# Antibody edits against a grass HMA domain

A strand aspartate, paired with arginines of the starting antibody, was the most distinctive residue of this site. The target was an HMA domain-containing protein from Poaceae, possibly represented by a single domain.

Target: MSDKFYRMTVRMSIDCNGCYKRIRRVLLQMQEDLDSHLIDRKQQRVSVCGAFVPQDVAIKLRNKANRRVEILEIKEIDAGDGHRP

Starting antibody Fv: VH: QVQLVQSGAEVKETGESLNISCKVSGNSSTNLNISWVRQMPGNGLEWMGRIYAKRSYINYRPSFQGHVTISADKSTSTAYLQWRSLKASDTAMYYCARSDLIVSSPDFSQRVLDIWGQGTMVTVSS VL: EIVMTQSPLTLPVTPGAPASISCRSSQSVVGLGGYSLLDWYLQKPGQSPQLLIYLASNRFSGVPDRFSGSGSGTDFTLKISRVEAEDVGVYYCMQHLKGRDFGQGTRLEIK

Modelled complex:
Amino acid sequence: MSDKFYRMTVRMSIDCNGCYKRIRRVLLQMQEDLDSHLIDRKQQRVSVCGAFVPQDVAIKLRNKANRRVEILEIKEIDAGDGHRP
Amino acid sequence: QVQLVQSGAEVKETGESLNISCKVSGNSSTNLNISWVRQMPGNGLEWMGRIYAKRSYINYRPSFQGHVTISADKSTSTAYLQWRSLKASDTAMYYCARSDLIVSSPDFSQRVLDIWGQGTMVTVSS
Amino acid sequence: EIVMTQSPLTLPVTPGAPASISCRSSQSVVGLGGYSLLDWYLQKPGQSPQLLIYLASNRFSGVPDRFSGSGSGTDFTLKISRVEAEDVGVYYCMQHLKGRDFGQGTRLEIK
């Protein structure tokens, strides 16, 4: 009941098409944690929104994508899909 | 194939309690992400709130918070909409709808209300 | 709360003719990545709503290509290139950037 809704932005290396596809697949498999995601290949960033524990999502991304994850921002946001820049 | 099956029509009196249900069948996911939508007679659609049962996350439109309770039973894949004390103005059709994650572009996903229940008509007389 | 205003509220159309429905939001519905979080739904007579368009312009699975969506920010349009009898019903836009708000609906009629 008391879970908060977050937007988290992480830096991840997305330096090949295979790496990109793996990251996308991992994010889609995390439907139980996420309401949305945005992959920015140019800036090598991934943004996720949802009612999750930020540290748990970051760890899951690192383990499943087998790539370093650097948390850049965690922001508690209003309920909704939470996509505001 | 996923279906949302709602409980049957209800005829109640002002002040009575009510619990209506929305059962998700054919769902291989352990998570329920269900919205409730009200349609008053002759009027448009009004989003009431949603539940994401795995995270115990419930989000209400402010005008409905405190008036209704949204809940779910994960073991039966059923979401519920409950009133403690019905008003005549609660007379409406109530829909449940699944919030499903959709890939709209290679880089972006978001949730849509892709599957809707058949509706539960609630009539409240004085 | 974002107020979603549709026009017209009733749209009589000759079969085979085009139709255009406008939806305007009281504030921007643009989210991350520049995507407008605006979807369109159709409620046919006696039926539950069904999704037509998501993110302003993407047709949902099974939706005929005569339906198209456009616009961004605060101004959105749903177009039907050639209206068929099965298109009768009430069309709703819905924003979901902040909470979820439906427009008041546009009732499409065959005249």

All structures and all effects on binding were computed, not measured. HC and LC mark heavy- and light-chain residues, numbered sequentially along each chain; unmarked residues belong to the target. Each variant was compared with the parent, the best design up to that point.

## HC p.Val103Pro

This edit merited a look because it improved predicted binding. Like valine, proline at this CDR-H3 position rested against target Leu28. HC Leu101 gained a backbone hydrogen bond to Gln31, while HC Asp107 lost contact with Tyr20. Proline may have stiffened the loop favorably. The variant became the parent.

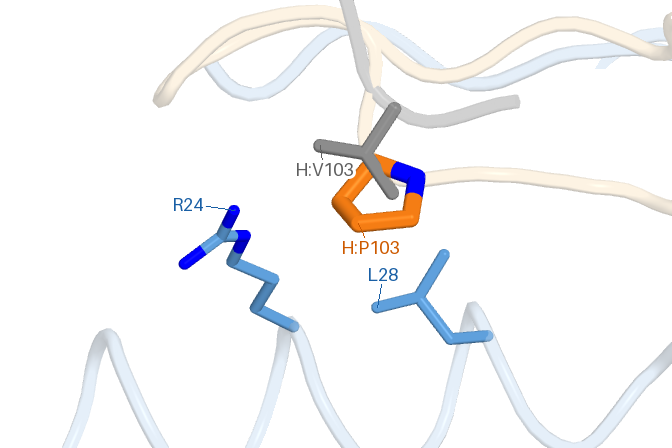
HC p.Val103Pro near target Arg24 and Leu28, with the old side chain gray, the new one orange and target residues blue. Each close-up shows one of several predicted models, with close polar atoms joined by dashes; the discussion ignores those that don't recur across predictions.

## HC p.Pro106Arg + LC p.Leu32Met

For predicted binding, this pair was inconsequential. HC Arg106 added a backbone hydrogen bond to target Arg24 but approached the like-charged Arg41. In CDR-L1, methionine kept leucine's contacts with Leu38 and His83 and also reached Arg7 and Cys49. Gains and repulsion may have cancelled, and the parent was retained.

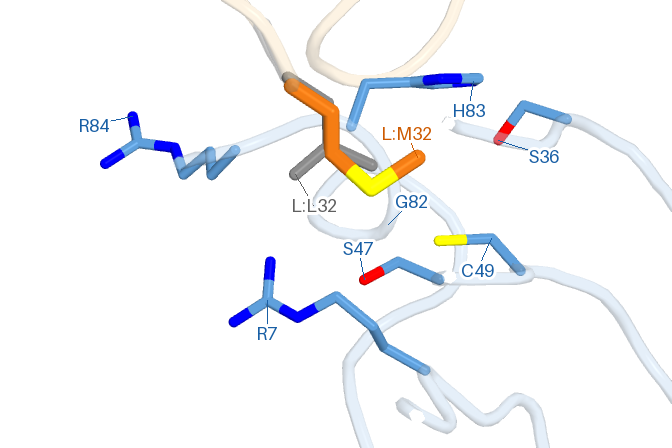
LC p.Leu32Met near target Arg7, Cys49 and His83.

## HC p.Arg55Phe

With this CDR-H2 edit, modelled binding held. Phenylalanine replaced arginine's salt bridge to target Asp33 with packing and still lay against Ala51 and Phe52. An aromatic ring apparently served about as well as the charge. The edit was not kept.

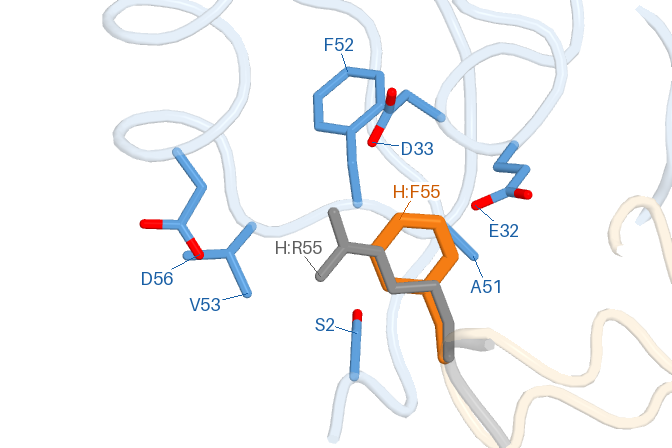
HC p.Arg55Phe near target Asp33, Ala51 and Phe52.

## HC p.Ser105Asn

Adding this CDR-H3 edit was expected to weaken binding. Both side chains only grazed target Arg24, and HC Asp107 regained its hydrogen bond to Tyr20. The contacts did not explain the loss, and serine stayed.

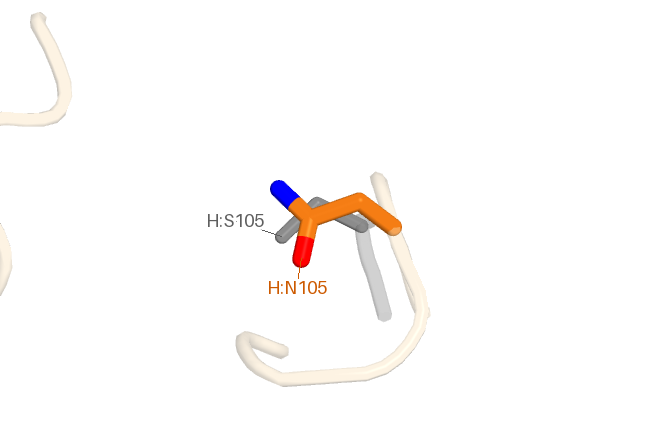
HC p.Ser105Asn, with no target residue close enough to be drawn.

## HC p.Asn33Arg + LC p.Leu97Pro

Judged against the parent, this variant's predicted hold was looser. In CDR-H1, arginine replaced a residue with no steady contact, bridging to target Asp35 and hydrogen-bonding to the Gln31 and Glu32 backbone. In CDR-L3, proline reduced leucine's packing on His83 and Arg84 to a light touch. HC Pro103 also left Leu28. Lost packing may have outweighed the polar gains, but neither edit was isolated, and both were dropped.

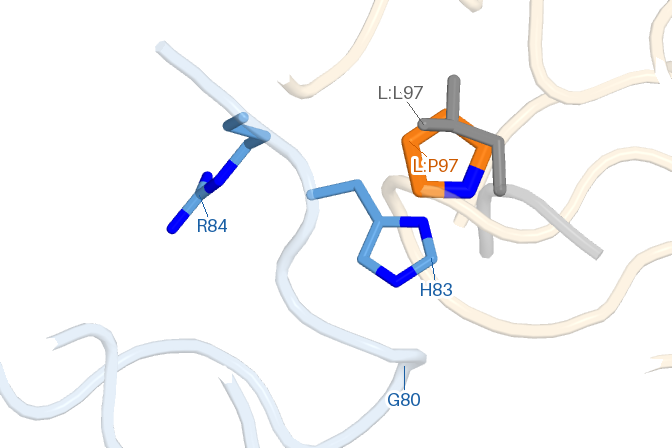
LC p.Leu97Pro near target Gly80, His83 and Arg84.

## HC p.Asn31Thr

The computed binding call for this CDR-H1 edit was a loss. Asparagine had only brushed target Gln31, whereas threonine pressed against Gln31 and Glu32, and HC Asp100 gained a hydrogen bond to Gln31. These additions did not account for the decline, and the edit was discarded.

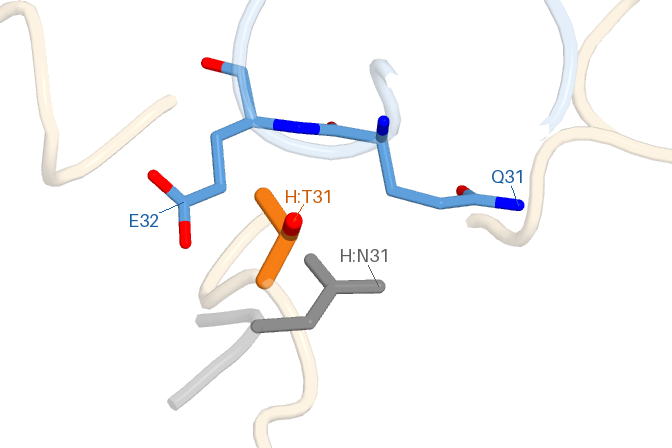
HC p.Asn31Thr near target Gln31 and Glu32.

## HC p.Tyr52Asn

This CDR-H2 edit deserved attention because it improved modelled binding. The parent's tyrosine leaned on target Ala51; asparagine instead hydrogen-bonded to the Glu32 backbone. HC Lys54 also no longer sat near the like-charged Lys60. A compact amide may have suited this polar helix end better than a bulky ring. The variant became the parent.

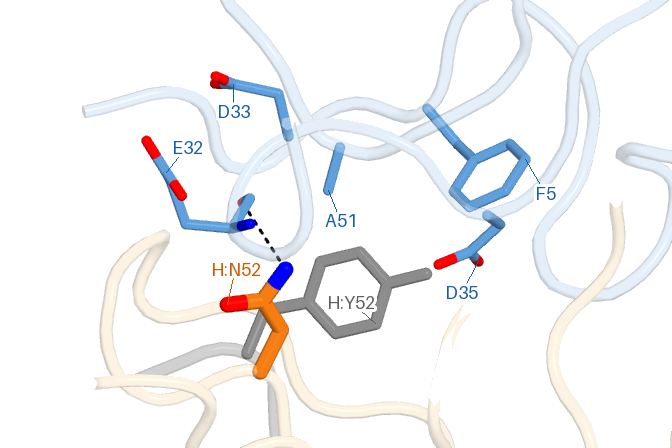
HC p.Tyr52Asn near target Glu32, Asp33 and Ala51.

## HC p.Leu101Pro

For predicted binding, this CDR-H3 edit was harmful. Leucine had contacted target Leu28 and Asp35 and made a backbone hydrogen bond to Gln31; proline, which lacks a backbone NH, merely rested on Gln31. The pose shifted, separating HC Asn52 from Glu32 and HC Pro103 from Leu28. The loop may have accommodated proline poorly in this sequence, and the parent was retained.

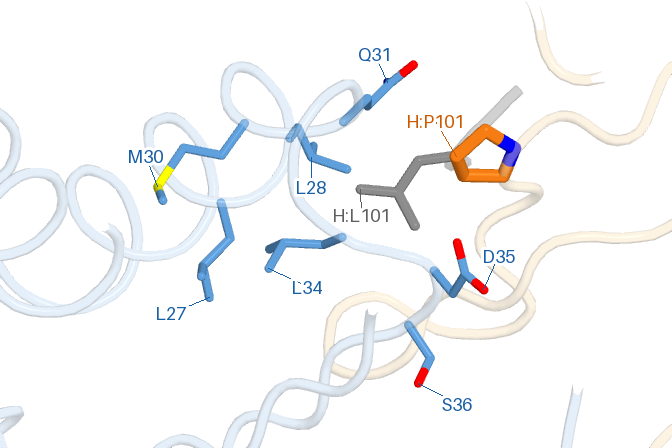
HC p.Leu101Pro near target Leu28, Gln31 and Asp35.

## HC p.Arg111Leu

Following this CDR-H3 edit, computed binding held. Leucine gave up arginine's salt bridge to target Asp35 and its hydrogen bonds to the Gln31 and Leu34 backbone. It preserved both packing and a main-chain hydrogen bond with Asp35, while HC Lys54 gained a salt bridge to Asp33. The charge at HC position 111 thus appeared dispensable, although the edit was not adopted.

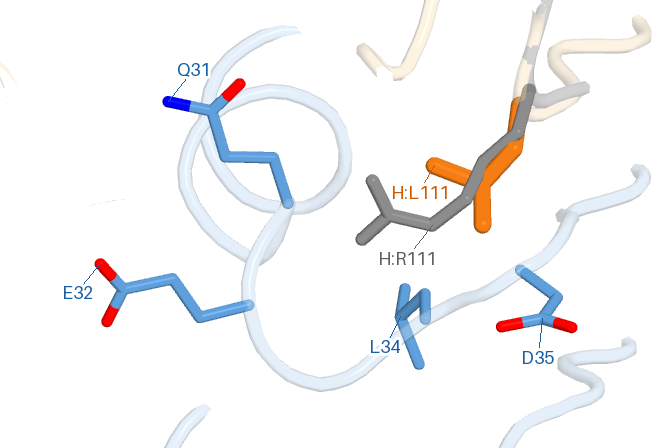
HC p.Arg111Leu near target Gln31, Leu34 and Asp35.

## HC p.Leu101Pro + HC p.Ser104Val

Adding this CDR-H3 pair was expected to tighten binding. Proline again traded leucine's contacts for packing on target Gln31, and neither serine nor valine at HC position 104 touched the target steadily. The pose shifted: HC Lys54 bridged to Asp33 and HC Asp107 hydrogen-bonded to Tyr20, while HC Asn52 released Glu32 and HC Pro103 left Leu28.

Proline alone had lost against the same parent, so valine made the difference in that background, perhaps through loop shape. Valine was not tested alone. Both edits were carried forward.

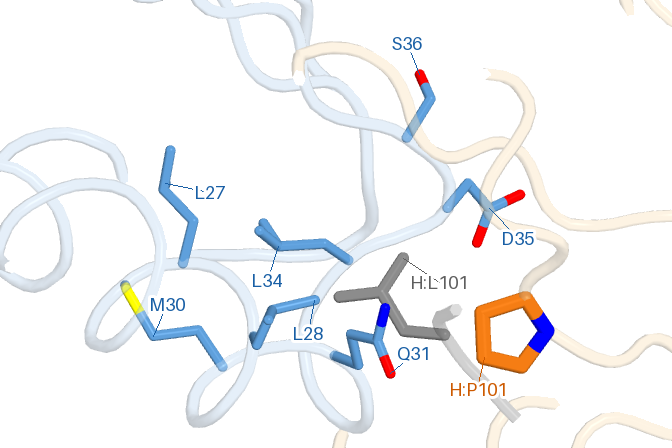
HC p.Leu101Pro near target Leu28, Gln31 and Asp35, in the variant also carrying HC p.Ser104Val.

## LC p.Leu32Val

Relative to the parent, this variant's modelled grip was far looser. Leucine now lay across the target's sheet, touching Arg7, Ser36, His37, Leu38, Ser47 and Cys49. Valine left that patch and contacted only His83, probably because it was too short to cover the surface. Leucine was retained.

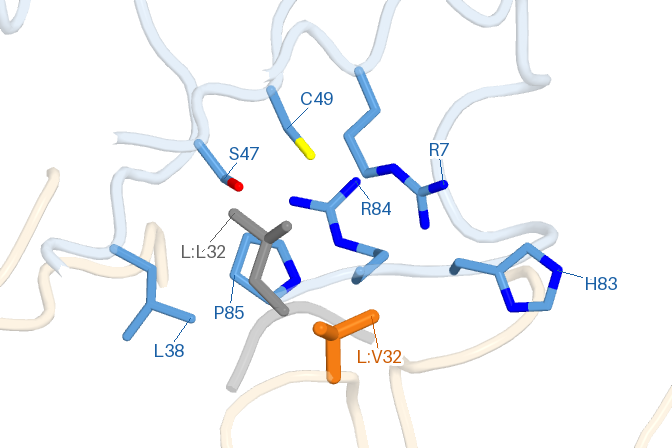
LC p.Leu32Val near target Arg7, Leu38, Cys49 and His83.

## HC p.Asp107Glu + LC p.Leu32Ile

The predicted call for this pair was a large loss. In CDR-H3, glutamate preserved aspartate's main-chain bond and packing with target Ile39 but lost the hydrogen bond and packing with Tyr20. LC Ile32 touched the same residues as leucine. Either the longer acid or the differently branched isoleucine may have fitted poorly; their effects were not separated, and neither was kept.

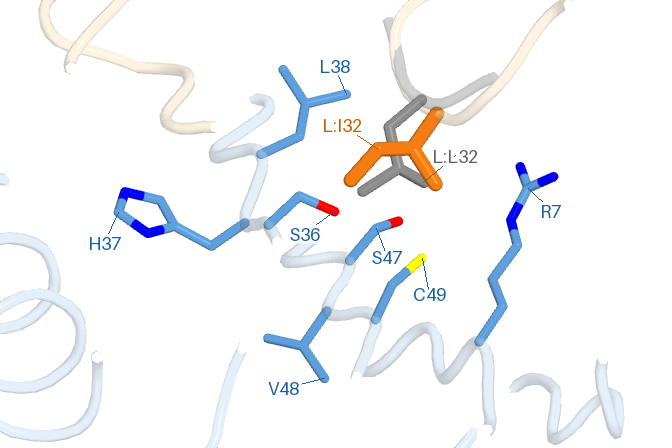
LC p.Leu32Ile near target Arg7, Leu38, Ser47 and Cys49.

## HC p.Arg111Pro

This edit was worth examining because it severely impaired computed binding. Proline packed against target Asp35 and Asp81 but lost arginine's hydrogen bonds to Gln31, Leu34 and the Asp35 main chain. Leucine had kept that last bond and was tolerated in an earlier parent, which suggested that proline's missing NH or constrained backbone was responsible. Arginine stayed.

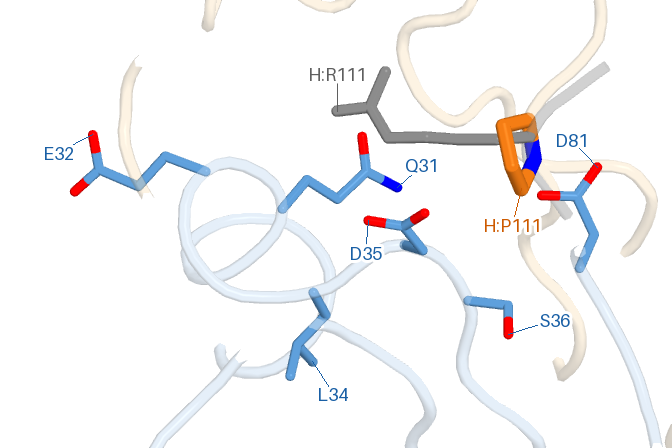
HC p.Arg111Pro near target Gln31, Leu34, Asp35 and Asp81.

## LC p.Gly33Asn

For modelled binding, this CDR-L1 edit was very harmful. Glycine had only skimmed target Leu38, whereas asparagine packed against it. Neighboring LC Leu32 lost Ser47, and HC Arg55 lost packing on Ala51. The added side chain may have crowded the loop against the sheet, and it was not kept.

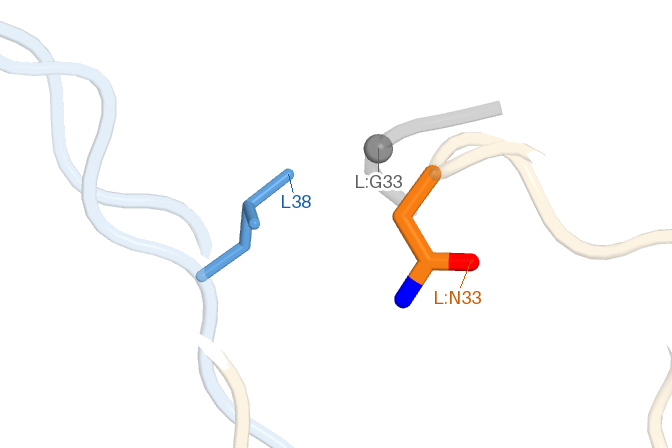
LC p.Gly33Asn near target Leu38.

## LC p.Gly33Pro

With this edit, predicted binding worsened sharply. Proline also turned glycine's slight contact with target Leu38 into packing, and new HC salt bridges to Glu32, Asp35 and Asp81 did not compensate. The losses with both replacements suggested a need for glycine's small size or backbone freedom. The parent was unchanged.

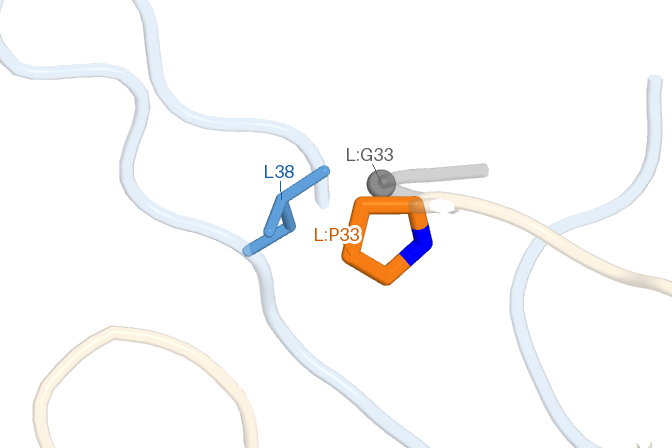
LC p.Gly33Pro near target Leu38.

## LC p.Phe60Ala

Adding this CDR-L2 edit was expected to make no difference to binding. Neither phenylalanine nor alanine made steady target contact, consistent with a position outside the interface. The edit was not adopted.

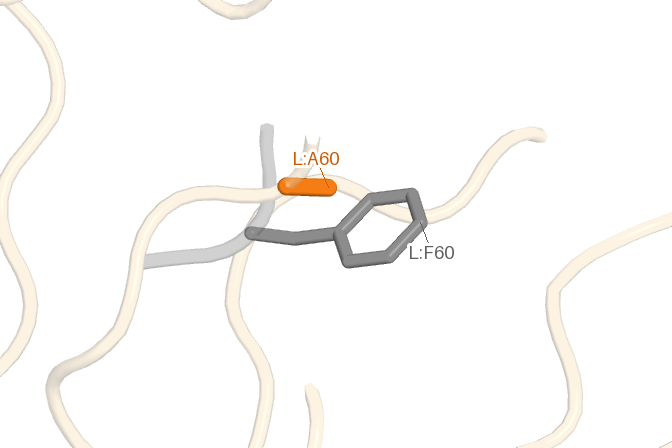
LC p.Phe60Ala, with no target residue close enough to be drawn.

## HC p.Ile58Val + LC p.Leu32Val

Against the parent, this variant's computed hold was far looser. HC position 58, in CDR-H2, had no steady target contact before or after. The pose shifted, and LC Val32 kept only Leu38 from leucine's sheet patch while adding His83. Because the LC edit alone had caused a large loss, it was the likelier cause. Both edits were dropped.

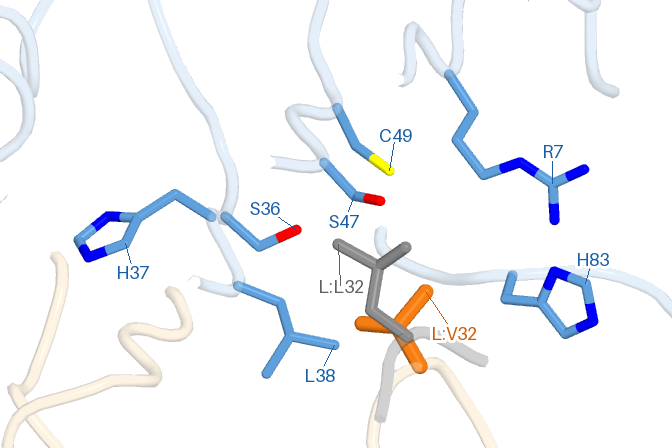
LC p.Leu32Val near target Arg7, Leu38, Cys49 and His83, in the variant also carrying HC p.Ile58Val.

## Final design

The best design carried HC p.Tyr52Asn + HC p.Leu101Pro + HC p.Val103Pro + HC p.Ser104Val, with LC unchanged. Its interface was modelled with confidence, and its predicted binding was far better than that of the starting antibody.

Final Fv: VH: QVQLVQSGAEVKETGESLNISCKVSGNSSTNLNISWVRQMPGNGLEWMGRINAKRSYINYRPSFQGHVTISADKSTSTAYLQWRSLKASDTAMYYCARSDPIPVSPDFSQRVLDIWGQGTMVTVSS VL: EIVMTQSPLTLPVTPGAPASISCRSSQSVVGLGGYSLLDWYLQKPGQSPQLLIYLASNRFSGVPDRFSGSGSGTDFTLKISRVEAEDVGVYYCMQHLKGRDFGQGTRLEIK

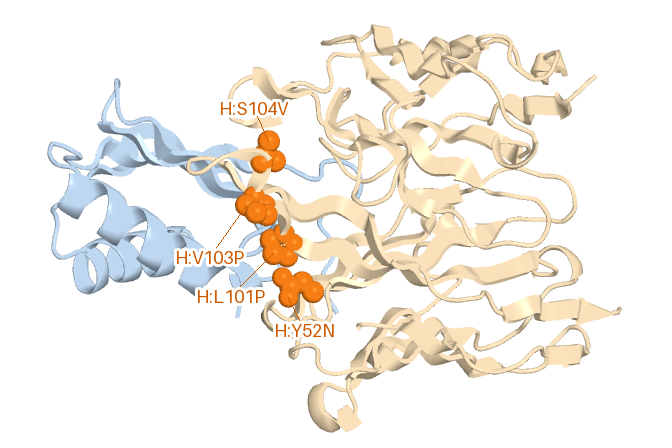
The final complex, with the target pale blue, the binder pale orange and side chains that differ from the start as orange spheres.

## What the predictions favored

The predictions favored main-chain pairing along the target strand from Asp35 to Ile39, supplied by HC Arg111, Ser109 and Asp107, with HC Phe108 against Leu38. HC position 111 tolerated leucine but not proline, so its backbone appeared more important than its charge. Aspartate was the safer choice at HC position 107 because it also engaged Tyr20, although glutamate was tested only in a pair.

On the target's sheet, the models favored LC Leu32, a hydrophobic side chain long enough to cover the patch around Leu38 and Cys49, followed by LC Gly33. In CDR-H2, HC Arg50 and Lys54 met the acidic Asp35 and Asp33, and HC Tyr57 covered Phe5 and Ala51. HC position 55 accepted arginine or phenylalanine, and position 52 favored asparagine over tyrosine. Within CDR-H3, HC Pro103 was favored, and HC Pro101 only alongside HC Val104.

The clearest changes to avoid were valine at LC position 32, asparagine or proline at LC position 33, and proline at HC position 111. Extra contacts or salt bridges alone did not reliably improve predicted binding.